Q: The target is a carrier domain-containing protein from Mycobacteriales, possibly just one domain of it.

Target sequence: MTSHNIAFSEDLDLVFEAIESVATEELPELTPEAEIADLGYSSVQTLEFLTHIEEATGVRLPPRELVRVRTISDLAAVVRTHLTAELAG

Starting minibinder: MEELEKVIKKAKDIKVKEGLAIFLSSGKPFIEALAEFPSDVVDAFVDFYDAMSIKERKEFVRILKKHQDPTLEALLKILKKENQ

Predicted starting complex, target first:
Amino acid sequence: MTSHNIAFSEDLDLVFEAIESVATEELPELTPEAEIADLGYSSVQTLEFLTHIEEATGVRLPPRELVRVRTISDLAAVVRTHLTAELAG
Amino acid sequence: MEELEKVIKKAKDIKVKEGLAIFLSSGKPFIEALAEFPSDVVDAFVDFYDAMSIKERKEFVRILKKHQDPTLEALLKILKKENQ
């Protein structure tokens, strides 16, 4: 359980799934480089998919770090960091 | 509406109430909405949300989602009432 490349791909897939789970309209194609701002989500929808990630992982994502997130890969990196910290603790 | 009033009452800090009102009325992603406000409002809202457990956050979002469409004007009335 030590492959970082596999773990990050799993984090990306989790973020994709969370974003898709709250969609009420058809989404643009999701890529790691896609900006979250371009998804057309409201602030509440954005919080909604963030809570899906937290529920799935059992890890609280600090909102102060989330304010710096721009792309899907940025969000996956935050998830990765806090999953790594949780396991190391 | 009673659920939304309970959430607003838990946010005793007026700065958190301001952040909540902006958050609900914003058509922008989370990041852009928070970045445009005074840092003390952002800090207050961030601290309020950070203190919630995962379950509390799910319930919070559920309540906000339930009220988001018809509630902007109603939310502003609730915030105005609480400030008096």

A: All structures and binding outcomes here are computed predictions, not measurements.

Q: Does threonine in place of the binder's Ser26 give stronger binding than the starting design?

A: No, predicted binding matches it. Ser26 sits in a loop and only grazes the target's Ser42 and Ser43. Threonine adds a methyl group but just brushes Ser43. The starting design remains the parent, the best so far, on which the next swap is made.

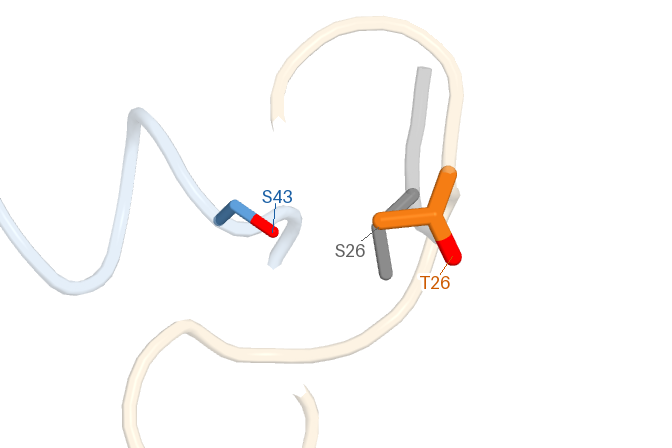
Threonine in place of Ser26 beside target Ser43, with the old side chain gray, the new one orange and the target blue. Throughout, dashed lines are the polar contacts of just the one model drawn; only those that persist from model to model count as bonds in the text.

Q: What's your best estimate for tyrosine in place of Ile54: does it strengthen, weaken or preserve binding?

A: It weakens binding, by this estimate. Ile54, in helix 5, rests against the target's Glu54, Gly58, Val59 and Arg60. The tyrosine design cannot be placed reliably, so its contacts are unknown, but the long aromatic side chain may not fit where a compact, branched one does.

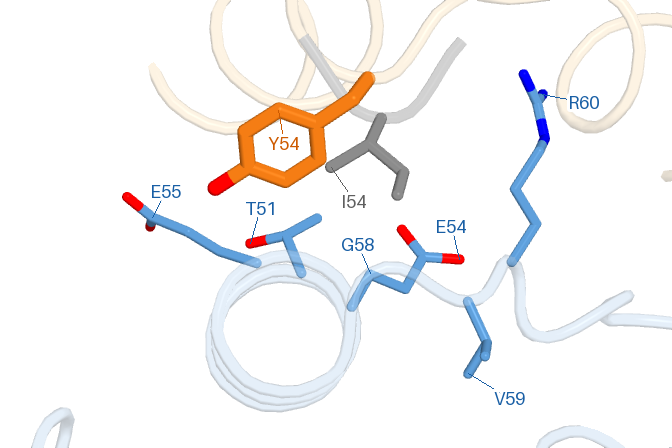
Tyrosine in place of Ile54, with target Glu54, Gly58, Val59 and Arg60.

Q: If a design with lysine in place of Ile14 were built, would it beat the parent?

A: Probably not; they're predicted to be even. Neither residue makes a lasting contact with the target from this spot in helix 2, so the new charge has no evident partner there.

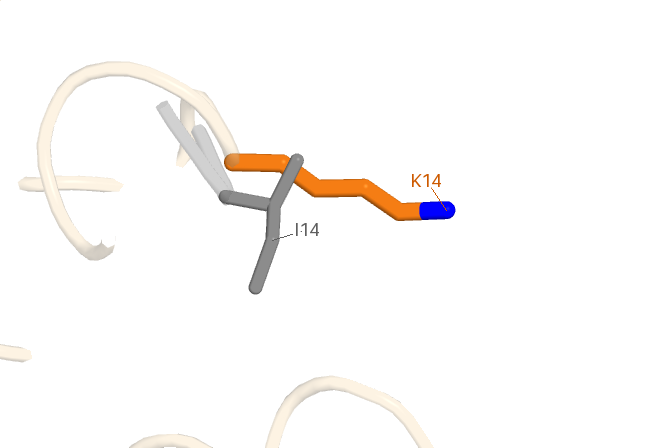
Lysine in place of Ile14, with no target residue near enough to show.

Q: What's the verdict on tryptophan in place of Phe30, together with glutamate in place of Lys65?

A: Unfavourable, with far weaker predicted binding. Phe30, in helix 3, lies against the target's Thr46 and Leu47, while Lys65, in helix 5, forms a salt bridge with the target's Glu48. There is no dependable model of the new complex. Tryptophan may crowd its site and glutamate may repel Glu48, but their effects cannot be separated.

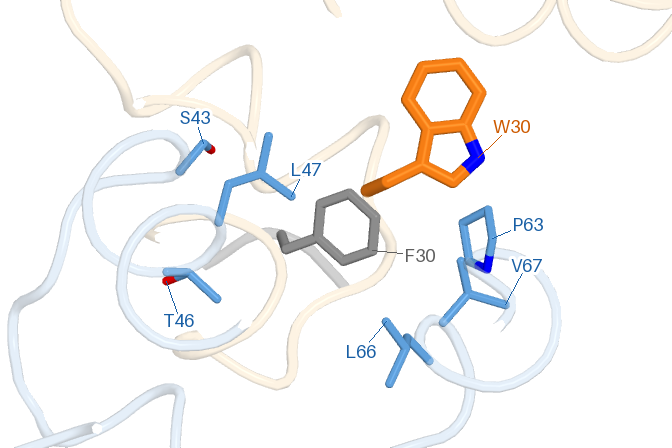
Tryptophan in place of Phe30, overlaid on the parent's pose, with target Thr46, Leu47, Pro63 and Leu66.

Q: Do tyrosine in place of Leu24 and leucine in place of Phe30 bring stronger binding?

A: No, computed binding is about the same. Position 24, in helix 2, skims the target's Val44 with either residue. Leu30 keeps the contact with target Thr46 but loses Leu47. This suggests that a smaller hydrophobic residue can serve at position 30, at least in this pairing.

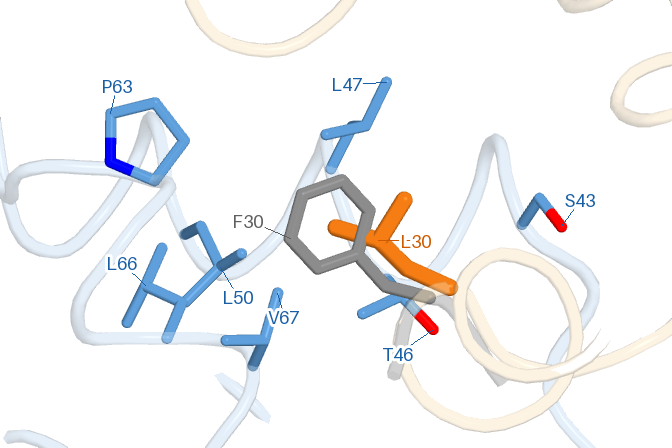
Leucine in place of Phe30, with target Thr46, Leu47 and Leu50.

Q: Would you expect valine in place of Phe23 to strengthen, weaken or preserve binding?

A: It preserves it, by this estimate. From helix 2, Phe23 reaches the target's Ser43 and Leu47, whereas the shorter valine reaches only Ser43. The ring's contact with Leu47 therefore seems dispensable. The parent is still the starting design.

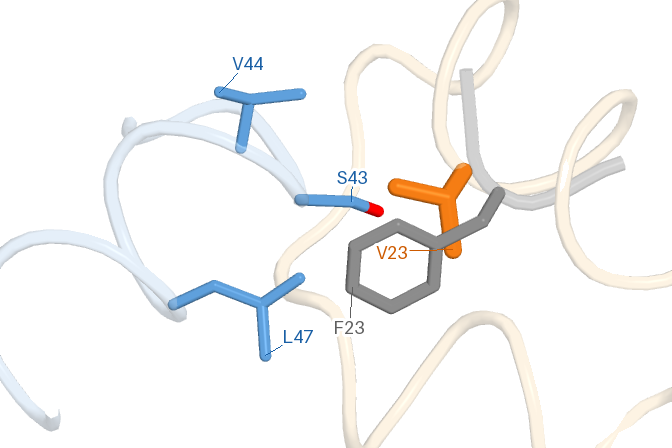
Valine in place of Phe23, with target Ser43, Val44 and Leu47.

Q: Assuming a design had glutamate in place of Arg57, would it outdo the parent?

A: Probably not; it is predicted to fall short. Arg57, in helix 5, makes a salt bridge with the target's Glu54 and a hydrogen bond to the backbone of its Leu61, despite lying near the target's positive Arg60. Glutamate's placement is uncertain, but it could supply neither bond and would face Glu54 with a like charge. That plausibly outweighs any attraction to Arg60.

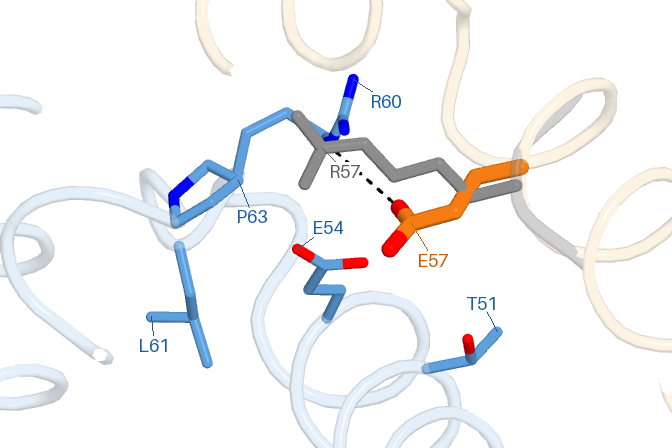
Glutamate in place of Arg57, with target Glu54, Arg60 and Leu61.

Q: What's the verdict on leucine in place of Phe23 plus phenylalanine in place of Val42?

A: Favourable: predicted binding improves, and this design becomes the parent. Leu23 keeps target Ser43 and gives up Leu47. In helix 4, Val42 has no stable contact, but the larger Phe42 reaches the target's Arg64 and Val67. Meanwhile the binder's Asp50 loses its salt bridge to target Arg60 and its contact with Pro63. The ring's new packing may compensate, though this comparison cannot divide the credit between the swaps.

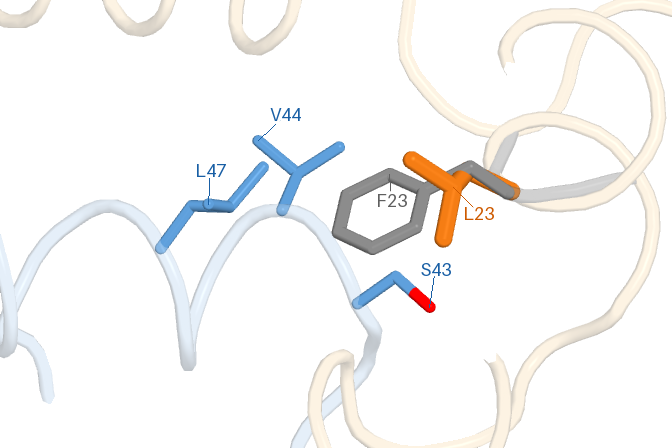
Leucine in place of Phe23, with target Ser43, Val44 and Leu47.

Q: Does lysine in place of Gln68 give stronger binding than this parent?

A: No, modelled binding stays level, and the swap is not kept. Gln68, in helix 5, only brushes the target's Val44, and lysine finds no regular partner. A nonpolar valine has little to offer a charge.

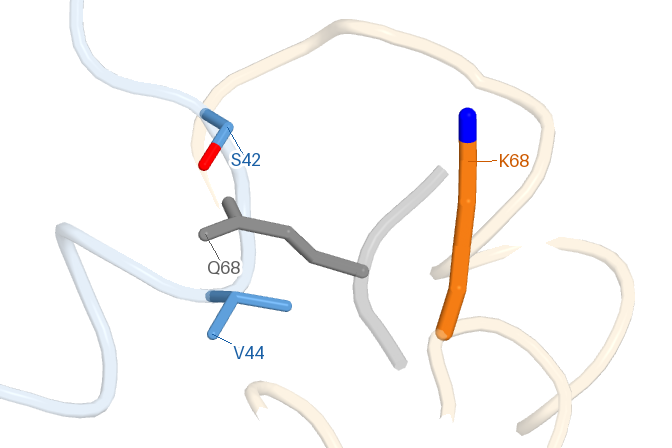
Lysine in place of Gln68, with target Ser42 and Val44.

Q: What's your estimate for tyrosine in place of Leu4: stronger, weaker or unchanged?

A: Much stronger, by this estimate, so Tyr4 joins the parent. Neither residue holds a contact with the target from this position in helix 1. Elsewhere, the binder's Val61 gains a contact with target Thr51, which hardly explains so large a change. An effect on how the binder's own helices settle is possible, but that is conjecture.

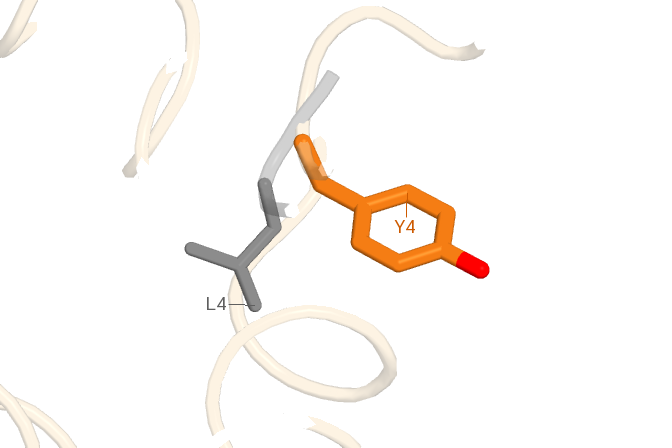
Tyrosine in place of Leu4, with no target residue near enough to show.

Q: Would a design built with asparagine in place of Pro29 beat the parent?

A: Most likely, yes. It is predicted to bind better and becomes the parent. This loop residue trades the target's Ala37 for its Thr46. The binder also loses contacts from Ile31 to target Leu66 and from Val46 to target Pro63, along with Asp47's salt bridge to target Arg64. Removing proline's rigid ring may let the loop sit more comfortably, even as other contacts go.

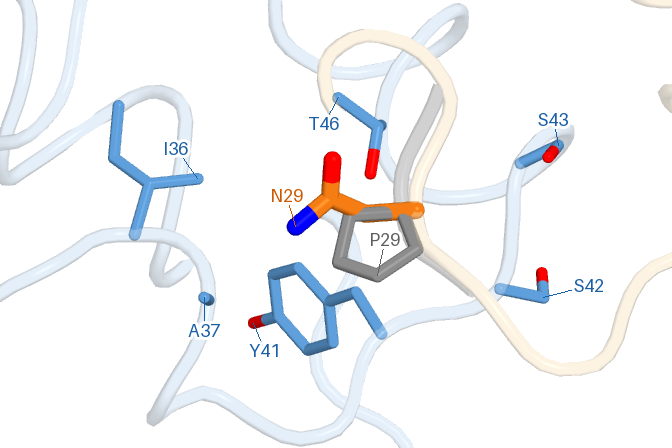
Asparagine in place of Pro29, with target Ala37, Ser43 and Thr46.

Q: How do you judge tryptophan in place of Ile31 with valine in place of Leu34?

A: Neutral. Predicted binding is unchanged, so neither helix 3 swap is kept. Trp31 retains the target's Ile36, Val67 and Val69, adds Thr46, and hydrogen bonds to the backbone of Leu66 and Val69. Val34 holds target Val67 but no longer reaches Pro63. Nearby contacts shift too: the binder's Asn29 and Phe30 gain backbone hydrogen bonds to target Ser43 while losing Thr46 and Leu50, respectively. Gains and losses may simply cancel.

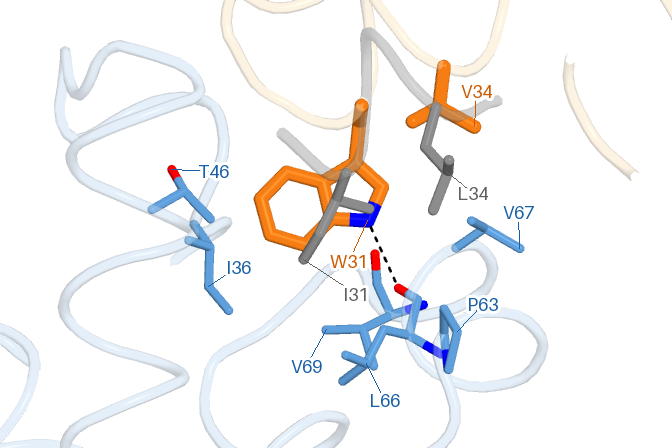
Tryptophan in place of Ile31 and valine in place of Leu34, with target Ile36, Pro63, Leu66, Val67 and Val69.

Q: Does histidine in place of Leu23 strengthen binding?

A: No, predicted binding weakens. Leu23 lies against the target's Ser43 and bonds to it through the backbone. Histidine also touches and hydrogen bonds to Ser43, and the binder's Phe30 gains a bond there. However, the binder's Lys28 loses a backbone bond to that serine, and its Lys58 stops packing against target Glu55. A polar ring may unsettle the close fit around Ser43.

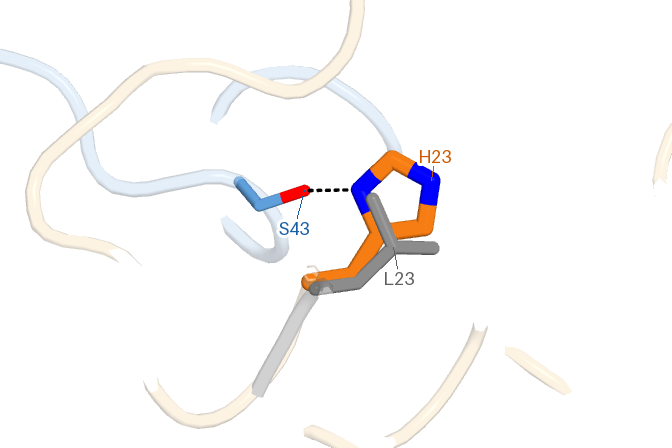
Histidine in place of Leu23, with target Ser43.

Q: Would asparagine in place of Asp43 and alanine in place of Val61 strengthen, weaken or preserve binding?

A: They preserve it, by this estimate, and the parent stays. In helix 4, the binder's Asn43 replaces a salt bridge to target Arg64 with a hydrogen bond. In helix 5, Ala61 still meets the target's Leu47 and Glu48, and Arg57 regains its bond to the backbone of target Leu61. A neutral polar group and a smaller side chain seem adequate together.

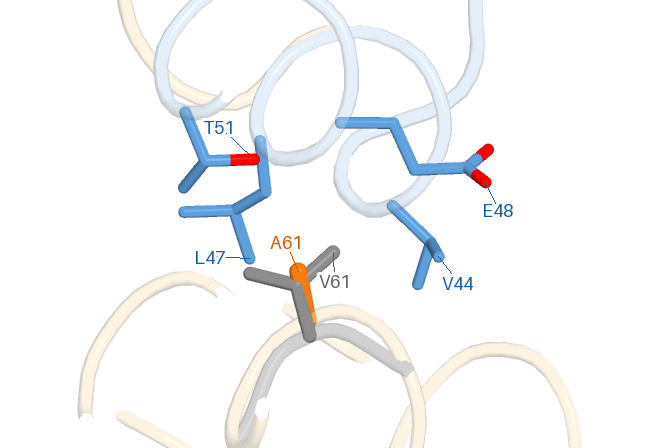
Alanine in place of Val61, with target Val44, Leu47, Glu48 and Thr51.

Q: With tyrosine in place of Leu24 and isoleucine in place of Leu64, would a design beat the parent?

A: Probably not; it is expected to fall far short. Both leucines graze the target's Val44. Tyr24 loses that touch, while Ile64, in helix 5, settles against Val44. The binder's Leu23 loses its backbone bond to target Ser43, although Phe30 gains one. These shifts do not readily explain such a drop. Tyr24 is tolerated in the earlier pairing, but that has a different parent, so Ile64 cannot be singled out.

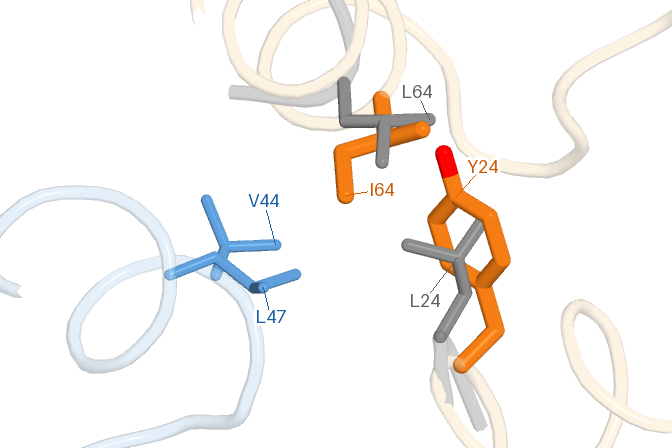
Isoleucine in place of Leu64 and tyrosine in place of Leu24, with target Val44 and Leu47.

Q: What's the verdict on arginine in place of Met52?

A: Unfavourable, with much weaker computed binding. Met52 lies in a loop and makes a backbone hydrogen bond to the target's Arg60. Arginine loses that bond and scarcely meets Arg60, perhaps because the positive charges repel. Gains elsewhere, including a restored salt bridge from the binder's Asp47 to target Arg64, do not rescue it.

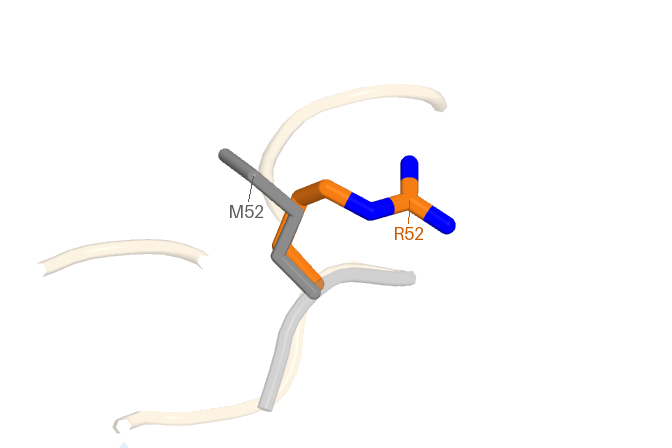
Arginine in place of Met52, with no target residue near enough to show.

Q: Does phenylalanine in place of Leu23 bring stronger binding?

A: No, modelled binding weakens. Phenylalanine keeps the contacts with target Ser43 and adds Val44 and Leu47, yet the binder's Lys28 loses a backbone bond to Ser43, just as with histidine. In this parent, a ring at position 23 may cost more in loop geometry than it earns in packing.

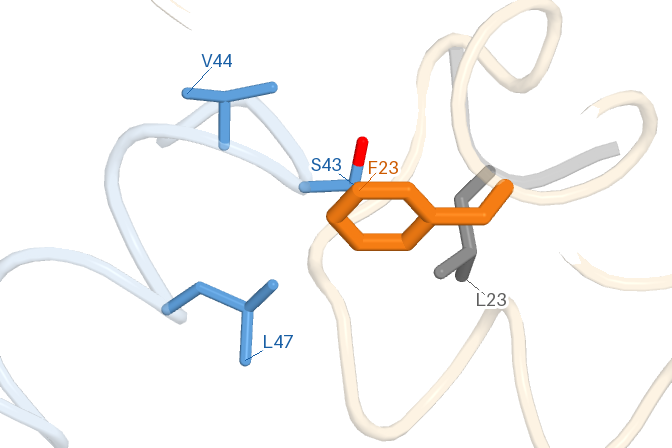
Phenylalanine in place of Leu23, with target Ser43, Val44 and Leu47.

Q: Which design comes out best overall?

A: The one carrying Tyr4, Leu23, Asn29 and Phe42. It is predicted to bind far better than the start, and its interface is modelled with confidence.

Its sequence: MEEYEKVIKKAKDIKVKEGLAILLSSGKNFIEALAEFPSDVFDAFVDFYDAMSIKERKEFVRILKKHQDPTLEALLKILKKENQ

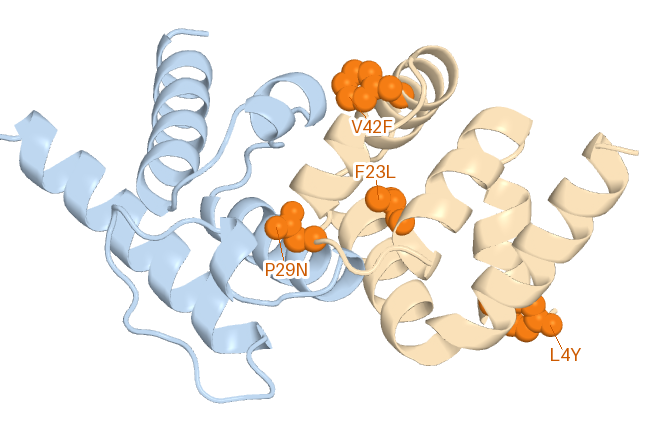
The whole final complex, with the target pale blue, the binder pale orange and side chains that differ from the start as orange spheres.

Q: What does this target want from a binder?

A: The predictions favour a hydrophobic centre. The binder's Phe30, Ile31, Leu34, Phe42 and Tyr49 together cover a target surface that includes Ile36, Leu47, Pro63, Val67 and Val69. Beside it, the binder's Leu23 and Lys28 hold target Ser43 through backbone hydrogen bonds. In the best design, leucine is preferred to either ring tried at 23, and asparagine to proline at 29. Tyrosine is strongly favoured at 4, although it has no direct contact.

Around that centre, the favoured design matches charges. Its Arg57, Lys58 and Lys65 meet the target's Glu54, Glu55 and Glu48, and its Asp43 meets target Arg64, where a neutral hydrogen-bonding partner may also serve.

The predictions argue against glutamate at binder position 57, arginine at 52 and tyrosine in place of the compact Ile54. They also disfavour two pairings, Trp30 with Glu65 and Tyr24 with Ile64. Overall, they favour side chains that fit the space and suit the nearby charge over those that merely add contacts.